Client: The target is a phosphoesterase from Verrucomicrobiota: MKIGLISDTHGFLDPRVAEIFAGVDHILHAGDVGPHSLLLELEAIAPVTAVLGNTDMGIELKLTEVVELDGKKFLIHHIVDPYALSDELKKQVRFAKPDVIIYGHTHKKFYGRSNGVVYLNPGYSGRPKHAQERTVAILDTATPELTVEFFNL

The starting nanobody, numbered sequentially along its chain, is: QVQLQESGGGLVQAGGSLRLSCTYSGQISGIWRLGWFRQAPGKERETVATITRAAGRTQYADAVKGRFTISRDNAKDTVYLEMNSLKPEDTAVYYCASISGRGSGKEYTNWGQGTQVTVSS

In silico complex, binder last:
């Protein structure tokens, strides 16, 4: 199963995203979406699960989603520090026991393991701006060791 | 597992209105599409309307376009069907259903028990 990972669009969906995500089975958006119409554009590519980011207003999303895809459990939450989870997030992780945590907010791509959990930030994907790296990711669940590829926008 | 419970069915005169509700619970985070379906006696079950959970994208059967409205309230984990200008041919058991993960076969895997709608002439 191929999963498209995107975050921090801030109201701009780069036209290359549709090409990069062509053929993915599901899209996870880690928050700071922008207008509701951006979710409609992503749904034209694949099924979407999205969470509310700190800049989102007037869209009907939950702060946290826990989804099982191809036998792997994903927790999606916008603000995460892999080395210092908030008390609220610790409780959610304890109950859900996710294999992967997908997050955003920092505008920096990240892939790493901490305490048996994979942490993945697809990076910033909004409008081009000075000195800001722009990325999305595809996660492949076909192997027991998850394969992640980042794509520059 | 996802549990779905319909309510709001009943008897109504032709031209009348009803609002169906479906609450869903359990492992709901994986749901990406919900739908209303109906089955009249001796007929196959048919799609009435569908809605995506994230963006709220809707689809309707031709027979109900302009008369029925599907909506969802993600805060209440509820999907609605507002039925206006009801006709005797709308008489059926109405089912709520959901898809989780990849909808590769467009296969609804979780179903409610159904609610009866009867439209008298």
């Amino acid at each position: 199963m191929k999963i498209g990972l995107i975050s921090d669009t801030h109201g701009f969906l780069d036209p290359r995203v549709a090409e990069i995500f062509a053929g993915v089975d599901h899209i996870l958006h880690a928050g700071d979406v922008g207008p509701h119409s951006l979710l409609l554009e992503l749904e034209a590519i694949a099924p979407v699960t999205a969470v509310l980011g700190n800049t989102d207003m007037g869209i009907e999303l939950k702060l946290t989603e826990v989804v099982e895809l191809d036998g792997k459990k994903f927790l999606i939450h916008h603000i995460v520090d892999p080395y210092a989870l908030s008390d609220e997030l610790k409780k959610q992780v304890r109950f859900a026991k996710p294999d992967v945590i997908i997050y955003g907010h920092t505008h920096k791509k990240f892939y790493g393991r901490s305490n048996g959990v994979v942490y993945l930030n697809p990076g910033y994907s909004g409008r081009p701006k000075h000195a800001q790296e722009r990325t999305v990711a595809i996660l492949d669940t076909a192997t027991p060791e998850l394969t992640v590829e980042f794509f520059n926008l | 597992q996802v549990q779905l419970q319909e309510s709001g069915g009943g008897l109504v005169q032709a031209g009348g209105s009803l609002r169906l509700s479906c609450t869903y619970s359990g492992q709901i985070s994986g749901i990406w599409r919900l739908g209303w379906f109906r089955q009249a006696p001796g007929k196959e079950r048919e799609t009435v309307a569908t809605i995506t959970r994230a963006a709220g994208r809707t689809q309707y059967a031709d027979a109900v376009k302009g008369r029925f409205t599907i909506s969802r309230d993600n805060a209440k984990d509820t999907v609605y069907l507002e039925m206006n200008s009801l006709k005797p041919e709308d008489t059926a058991v109405y089912y709520c259903a959901s898809i989780s993960g990849r909808g590769s076969g467009k296969e609804y895997t979780n179903w409610g028990q159904g609610t009866q709608v009867t439209v008298s002439s």

Consultant: Every structure, and every gain, loss or neutral effect, is a computational estimate rather than a measurement.

Client: What do the binder substitutions W32F and A54V do?

Consultant: The modelled interface improves, and this design becomes the template. In CDR1, the smaller F32 ring keeps tryptophan's contact with target P47 and adds E43. In CDR2, V54 still meets target V48 and also reaches L39, plausibly filling a hydrophobic patch better than alanine. Binder S29 gains a backbone hydrogen bond to target T49, while binder R57 loses its salt bridge to target E43. Neither substitution can be credited alone.

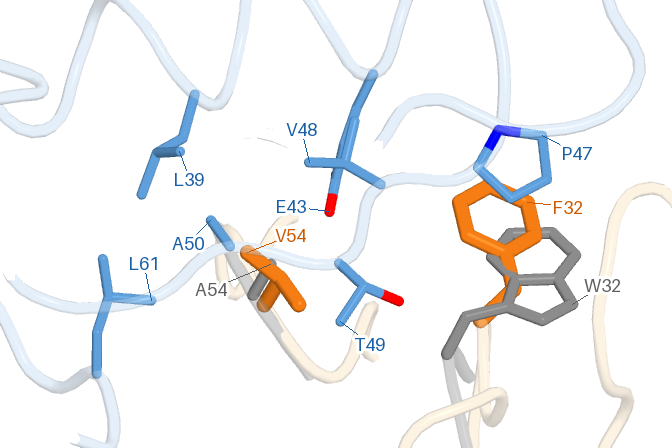
W32F and A54V beside target L39, E43, P47 and V48, with old side chains gray, new ones orange and target residues blue. These views use one predicted model apiece and draw its polar contacts as dashes; some don't hold up in repeat predictions, and the text doesn't count them.

Client: What about G101W in CDR3?

Consultant: It ranks lower, so the template stays. Glycine only grazes target H26 and P47, whereas tryptophan lies against M1, H26 and L69 and hydrogen bonds to H26. However, binder S29 loses its contacts with target T49 and V67, and binder F32 leaves target E43. The bulky ring may win its contacts by shifting the neighboring loop.

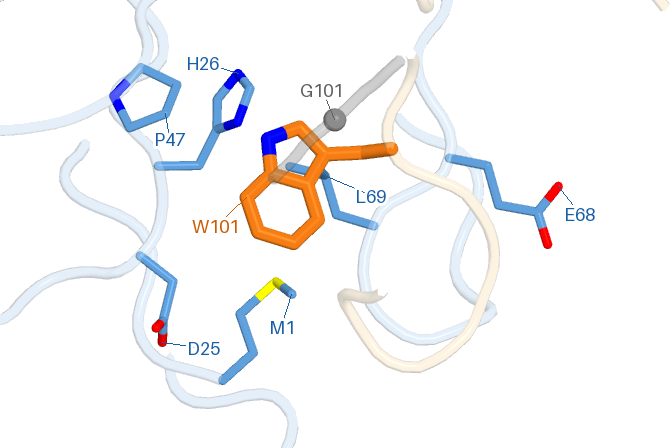
G101W near target M1, H26 and L69, with the old binder laid onto the new pose.

Client: And T52S with R53G?

Consultant: The modelled interface deteriorates sharply. In the template, binder T52 rests against and hydrogen bonds to E43 on a target helix, while binder R53 forms a salt bridge with E65 on a target strand. Serine drops a methyl group and glycine removes the charged side chain, but this design cannot be placed reliably, so its contacts are unknown.

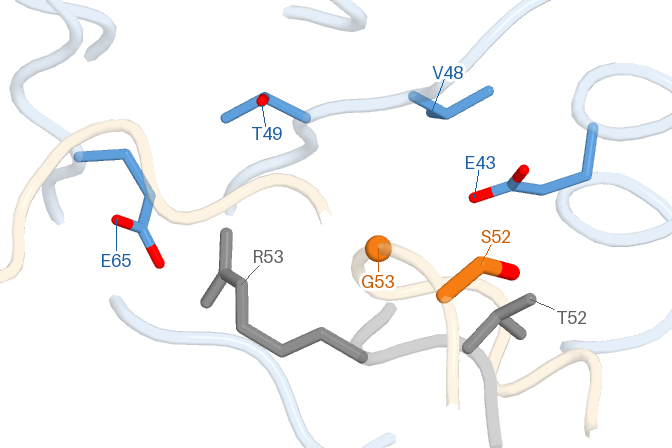
T52S and R53G beside target E43 and E65.

Client: How does R53K with V54I fare?

Consultant: It ranks far lower, with no dependable binding arrangement. Lysine keeps the charge but may not reproduce arginine's reach toward target E65, and isoleucine may crowd the space at target L39 and V48. Either or both could be responsible.

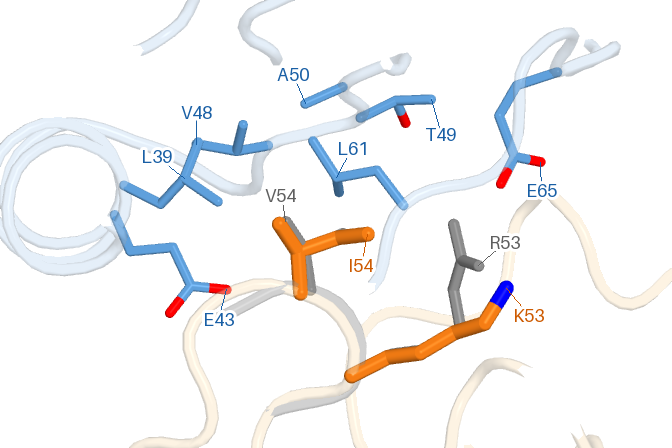
R53K and V54I beside target L39, V48 and E65.

Client: What happens with S29P and G101Y?

Consultant: The pair is expected to hurt and is not kept. Binder S29 hydrogen bonds to target T49, E65 and the V66 backbone. Proline, which has neither a hydroxyl nor a backbone NH, merely brushes target V66, V67 and E68. Binder Y101 settles against target P47, but binder F32 loses target E43. The new packing apparently does not repay the losses.

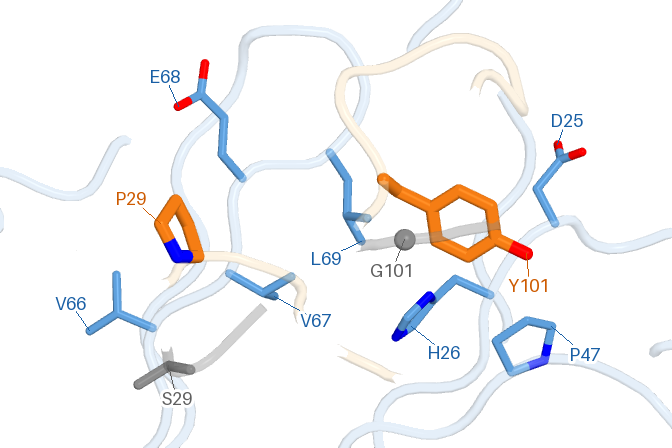
S29P and G101Y near target P47, V66, V67 and E68, with the old binder laid onto the new pose.

Client: What does R57Y do?

Consultant: This design is expected to be a much weaker binder. In CDR2, R57 lies along target L40 and hydrogen bonds to its backbone. With tyrosine, no trustworthy pose emerges. A rigid, neutral ring may be unable to follow that helix as a flexible, positive side chain does.

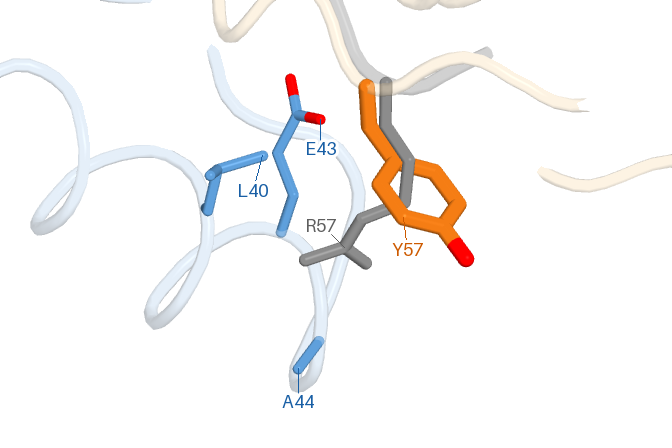
R57Y beside target L40, E43 and A44.

Client: How about Q27N in CDR1?

Consultant: It ranks higher and becomes the template. Glutamine hardly meets target E68, whereas asparagine hydrogen bonds to its backbone. Being a methylene shorter seems to put the amide at a better distance from the strand. Binder R102 also picks up contact with target A46.

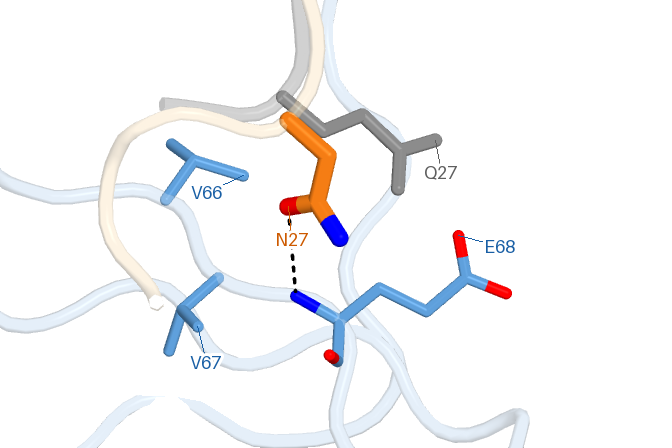
Q27N beside target V66, V67 and E68.

Client: And G30A, in the same loop?

Consultant: It is computed to be favorable and is carried forward. Glycine lightly touches target H26, T49 and V67, and alanine just as lightly touches H26, V67, E68 and L69. The contacts do not explain the gain, though alanine might steady the loop by restricting its backbone.

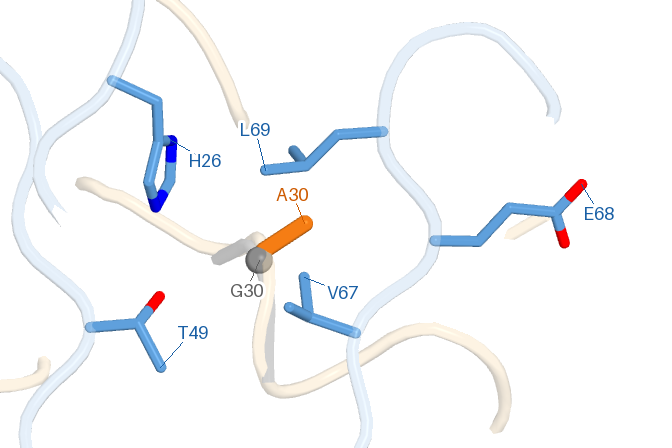
G30A beside target H26, T49, V67, E68 and L69.

Client: What comes of R53T?

Consultant: The modelled interface deteriorates greatly, leaving no reliable pose, and the template stands. Short, neutral threonine cannot replace the salt bridge to target E65. This substitution stands alone, so it suggests that the arginine matters, and that losing it may also have contributed in the R53G and R53K designs.

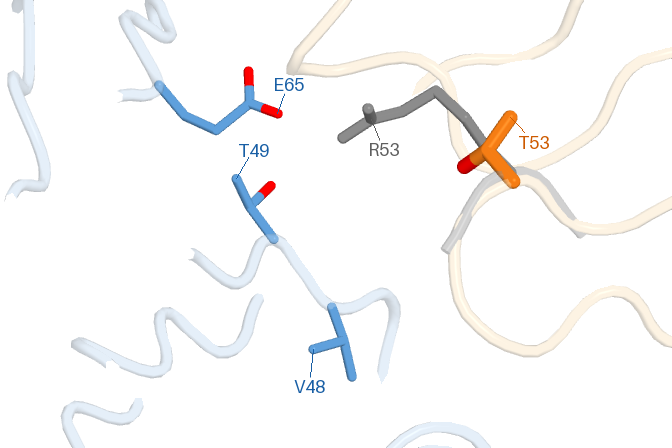
R53T beside target V48, T49 and E65.

Client: What about T52S with A55T?

Consultant: Together they are computed to be highly unfavorable, and the binder's placement becomes uncertain. Binder A55 nestles against target L39, L40 and E43, with backbone hydrogen bonds to H36 and E43, so branched threonine may not fit. Serine might also loosen the hold of binder position 52 on target E43. The effects cannot be separated.

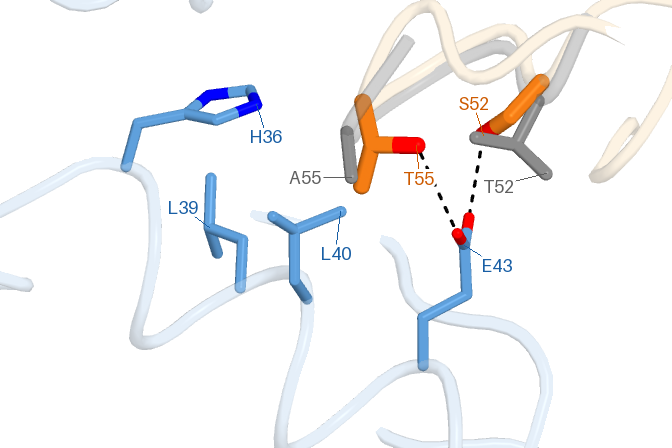
T52S and A55T beside target H36, L39, L40 and E43.

Client: How do N27H and R102W turn out?

Consultant: That design ranks much lower and has no credible pose. In the template, binder N27 bonds to the target E68 backbone, while binder R102 bonds to the target I45 backbone and lies over A46 and P47. Rings may fail to reproduce those hydrogen bonds, though which substitution costs more is unclear.

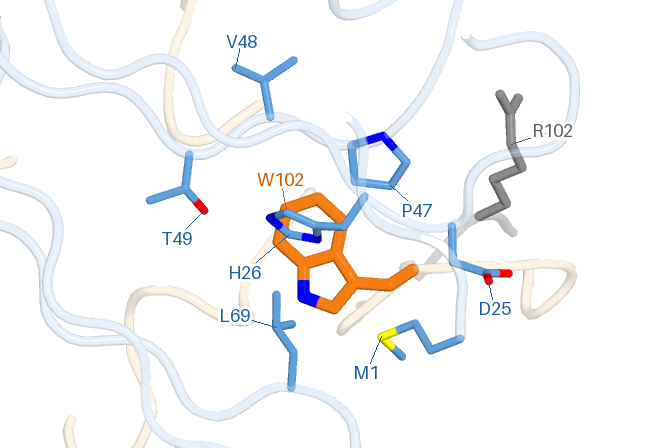
R102W near target D25, H26 and P47, with the variant laid onto the earlier design's pose.

Client: And S29G with S100A?

Consultant: The pair is expected to help, and both enter the template. Binder G29 keeps the backbone hydrogen bond to target T49 but gives up serine's contacts with E65, V66 and V67. Binder S100 only skims target H26 and P47, and alanine there makes no lasting contact. Elsewhere, binder R102 gains a hydrogen bond to the target E43 backbone, while binder R53 approaches the like-charged target K62. These contacts do not clearly explain the gain.

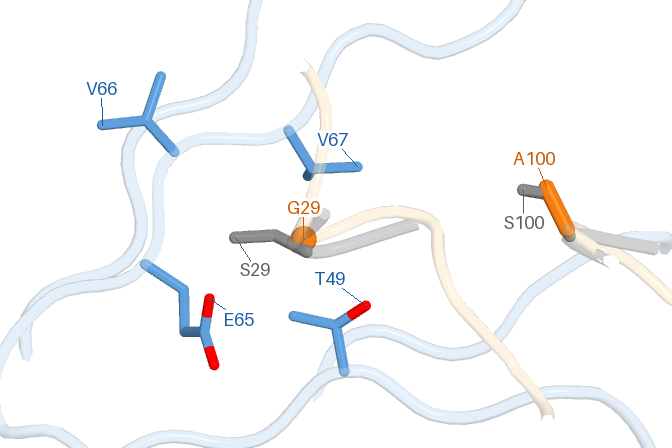
S29G and S100A, shown with target T49, E65, V66 and V67.

Client: What do N27S and G29R do?

Consultant: They are expected to hurt badly, and the design finds no convincing placement. Serine may be too short for asparagine's bond to the target E68 backbone. Arginine adds bulk where the binder backbone approaches target T49, which could outweigh any attraction to nearby acidic residues.

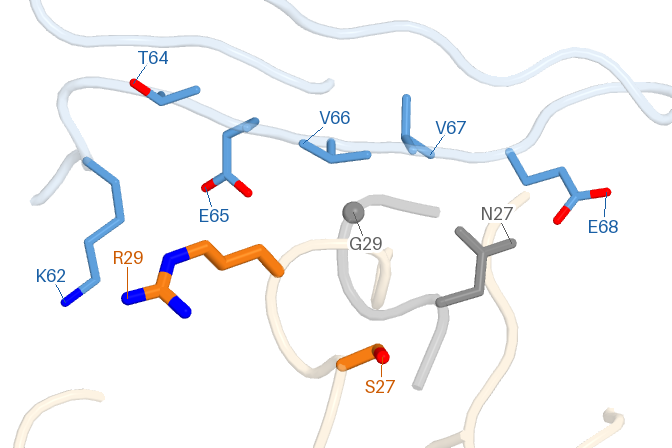
N27S and G29R beside target E65, V66, V67 and E68.

Client: How about G29D with A55G?

Consultant: A far weaker binder is expected, again without a reliable pose. Aspartate at binder position 29 could be repelled by target E65 or disturb the bond to target T49. Glycine at 55 removes the methyl group from a snug site at target L39, L40 and E43. Both explanations are inferences.

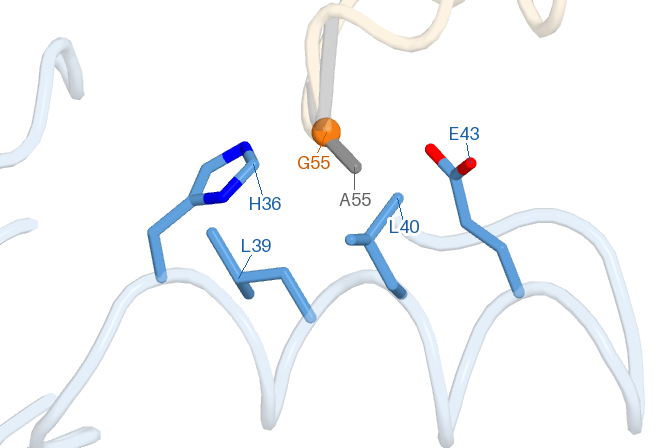
A55G near target H36, L39, L40 and E43, with the variant laid onto the earlier design's pose.

Client: What happens with G29S and A30G?

Consultant: The design ranks far lower, so the template is unchanged. Binder S29 regains hydrogen bonds to target E65 and the V66 backbone while keeping T49, and binder G30 retains only a faint touch on target V67. The restored bonds do not account for the drop. It agrees with the earlier gains involving G29 and A30, hinting that loop shape matters more here.

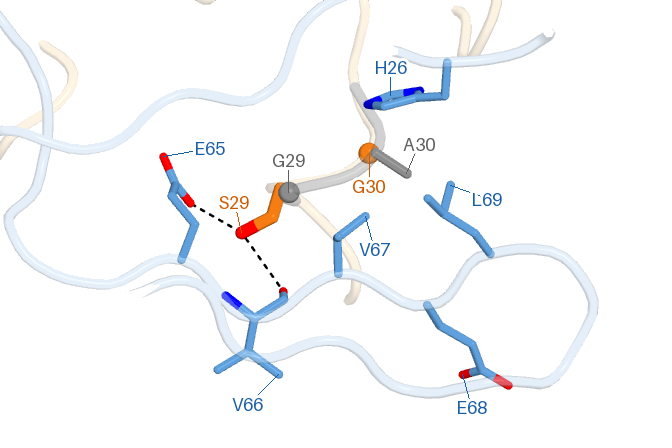
G29S and A30G beside target H26, E65, V66 and V67.

Client: And N27Q?

Consultant: It is computed to be unfavorable, so N27 stays. The longer glutamine loses the hydrogen bond to the target E68 backbone and scarcely contacts that residue. Binder R102 also loses its bond to target E43, although binder N74 gains one to target K62. This mirrors Q27N and supports the idea that side-chain length matters.

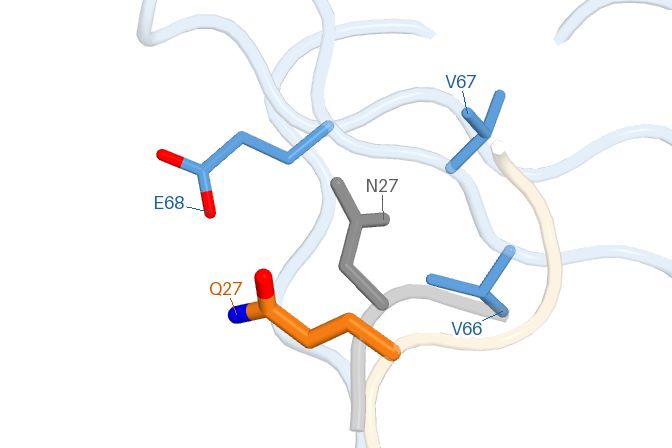
N27Q beside target V66, V67 and E68.

Client: Which design is best overall?

Consultant: The one carrying Q27N, S29G, G30A, W32F, A54V and S100A. It ranks far higher than the start, and its interface is predicted with confidence: QVQLQESGGGLVQAGGSLRLSCTYSGNIGAIFRLGWFRQAPGKERETVATITRVAGRTQYADAVKGRFTISRDNAKDTVYLEMNSLKPEDTAVYYCASIAGRGSGKEYTNWGQGTQVTVSS

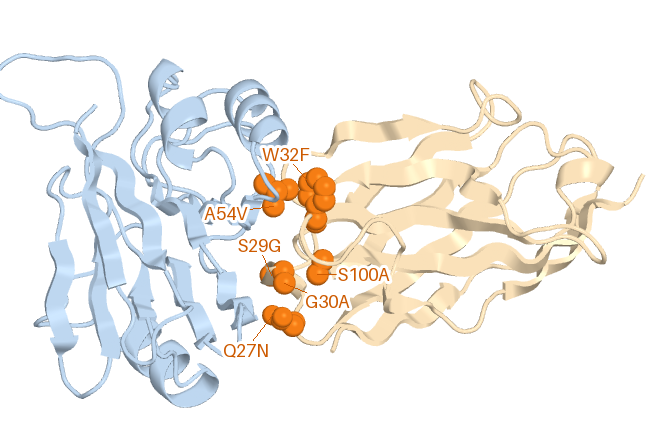
The whole final complex, with the target pale blue, the binder pale orange and side chains that differ from the start as orange spheres.

Client: What does this target want from a binder?

Consultant: The predictions favor a closely fitted CDR2: T52 hydrogen bonding to target E43, R53 pairing with target E65, compact hydrophobic V54 and A55 against the target's L39, L40 and V48 patch, and long R57 along target L40. In CDR1, they favor the short amide N27 at the target E68 backbone, small G29 and A30, and aromatic F32 over target E43 and P47. Binder R102 also covers target P47. Framework R72 and D77 form salt bridges with target E60 and K62 respectively, though no substitution tests them.

The predictions disfavor replacing binder R53, putting tyrosine at 57 or tryptophan at 101, and lengthening N27 to glutamine. Designs that resize A55 or put proline or a charge at 29 also rank lower, though only paired substitutions support that. On this surface, preserving backbone hydrogen bonds and loop fit appears to count for more than adding contacts.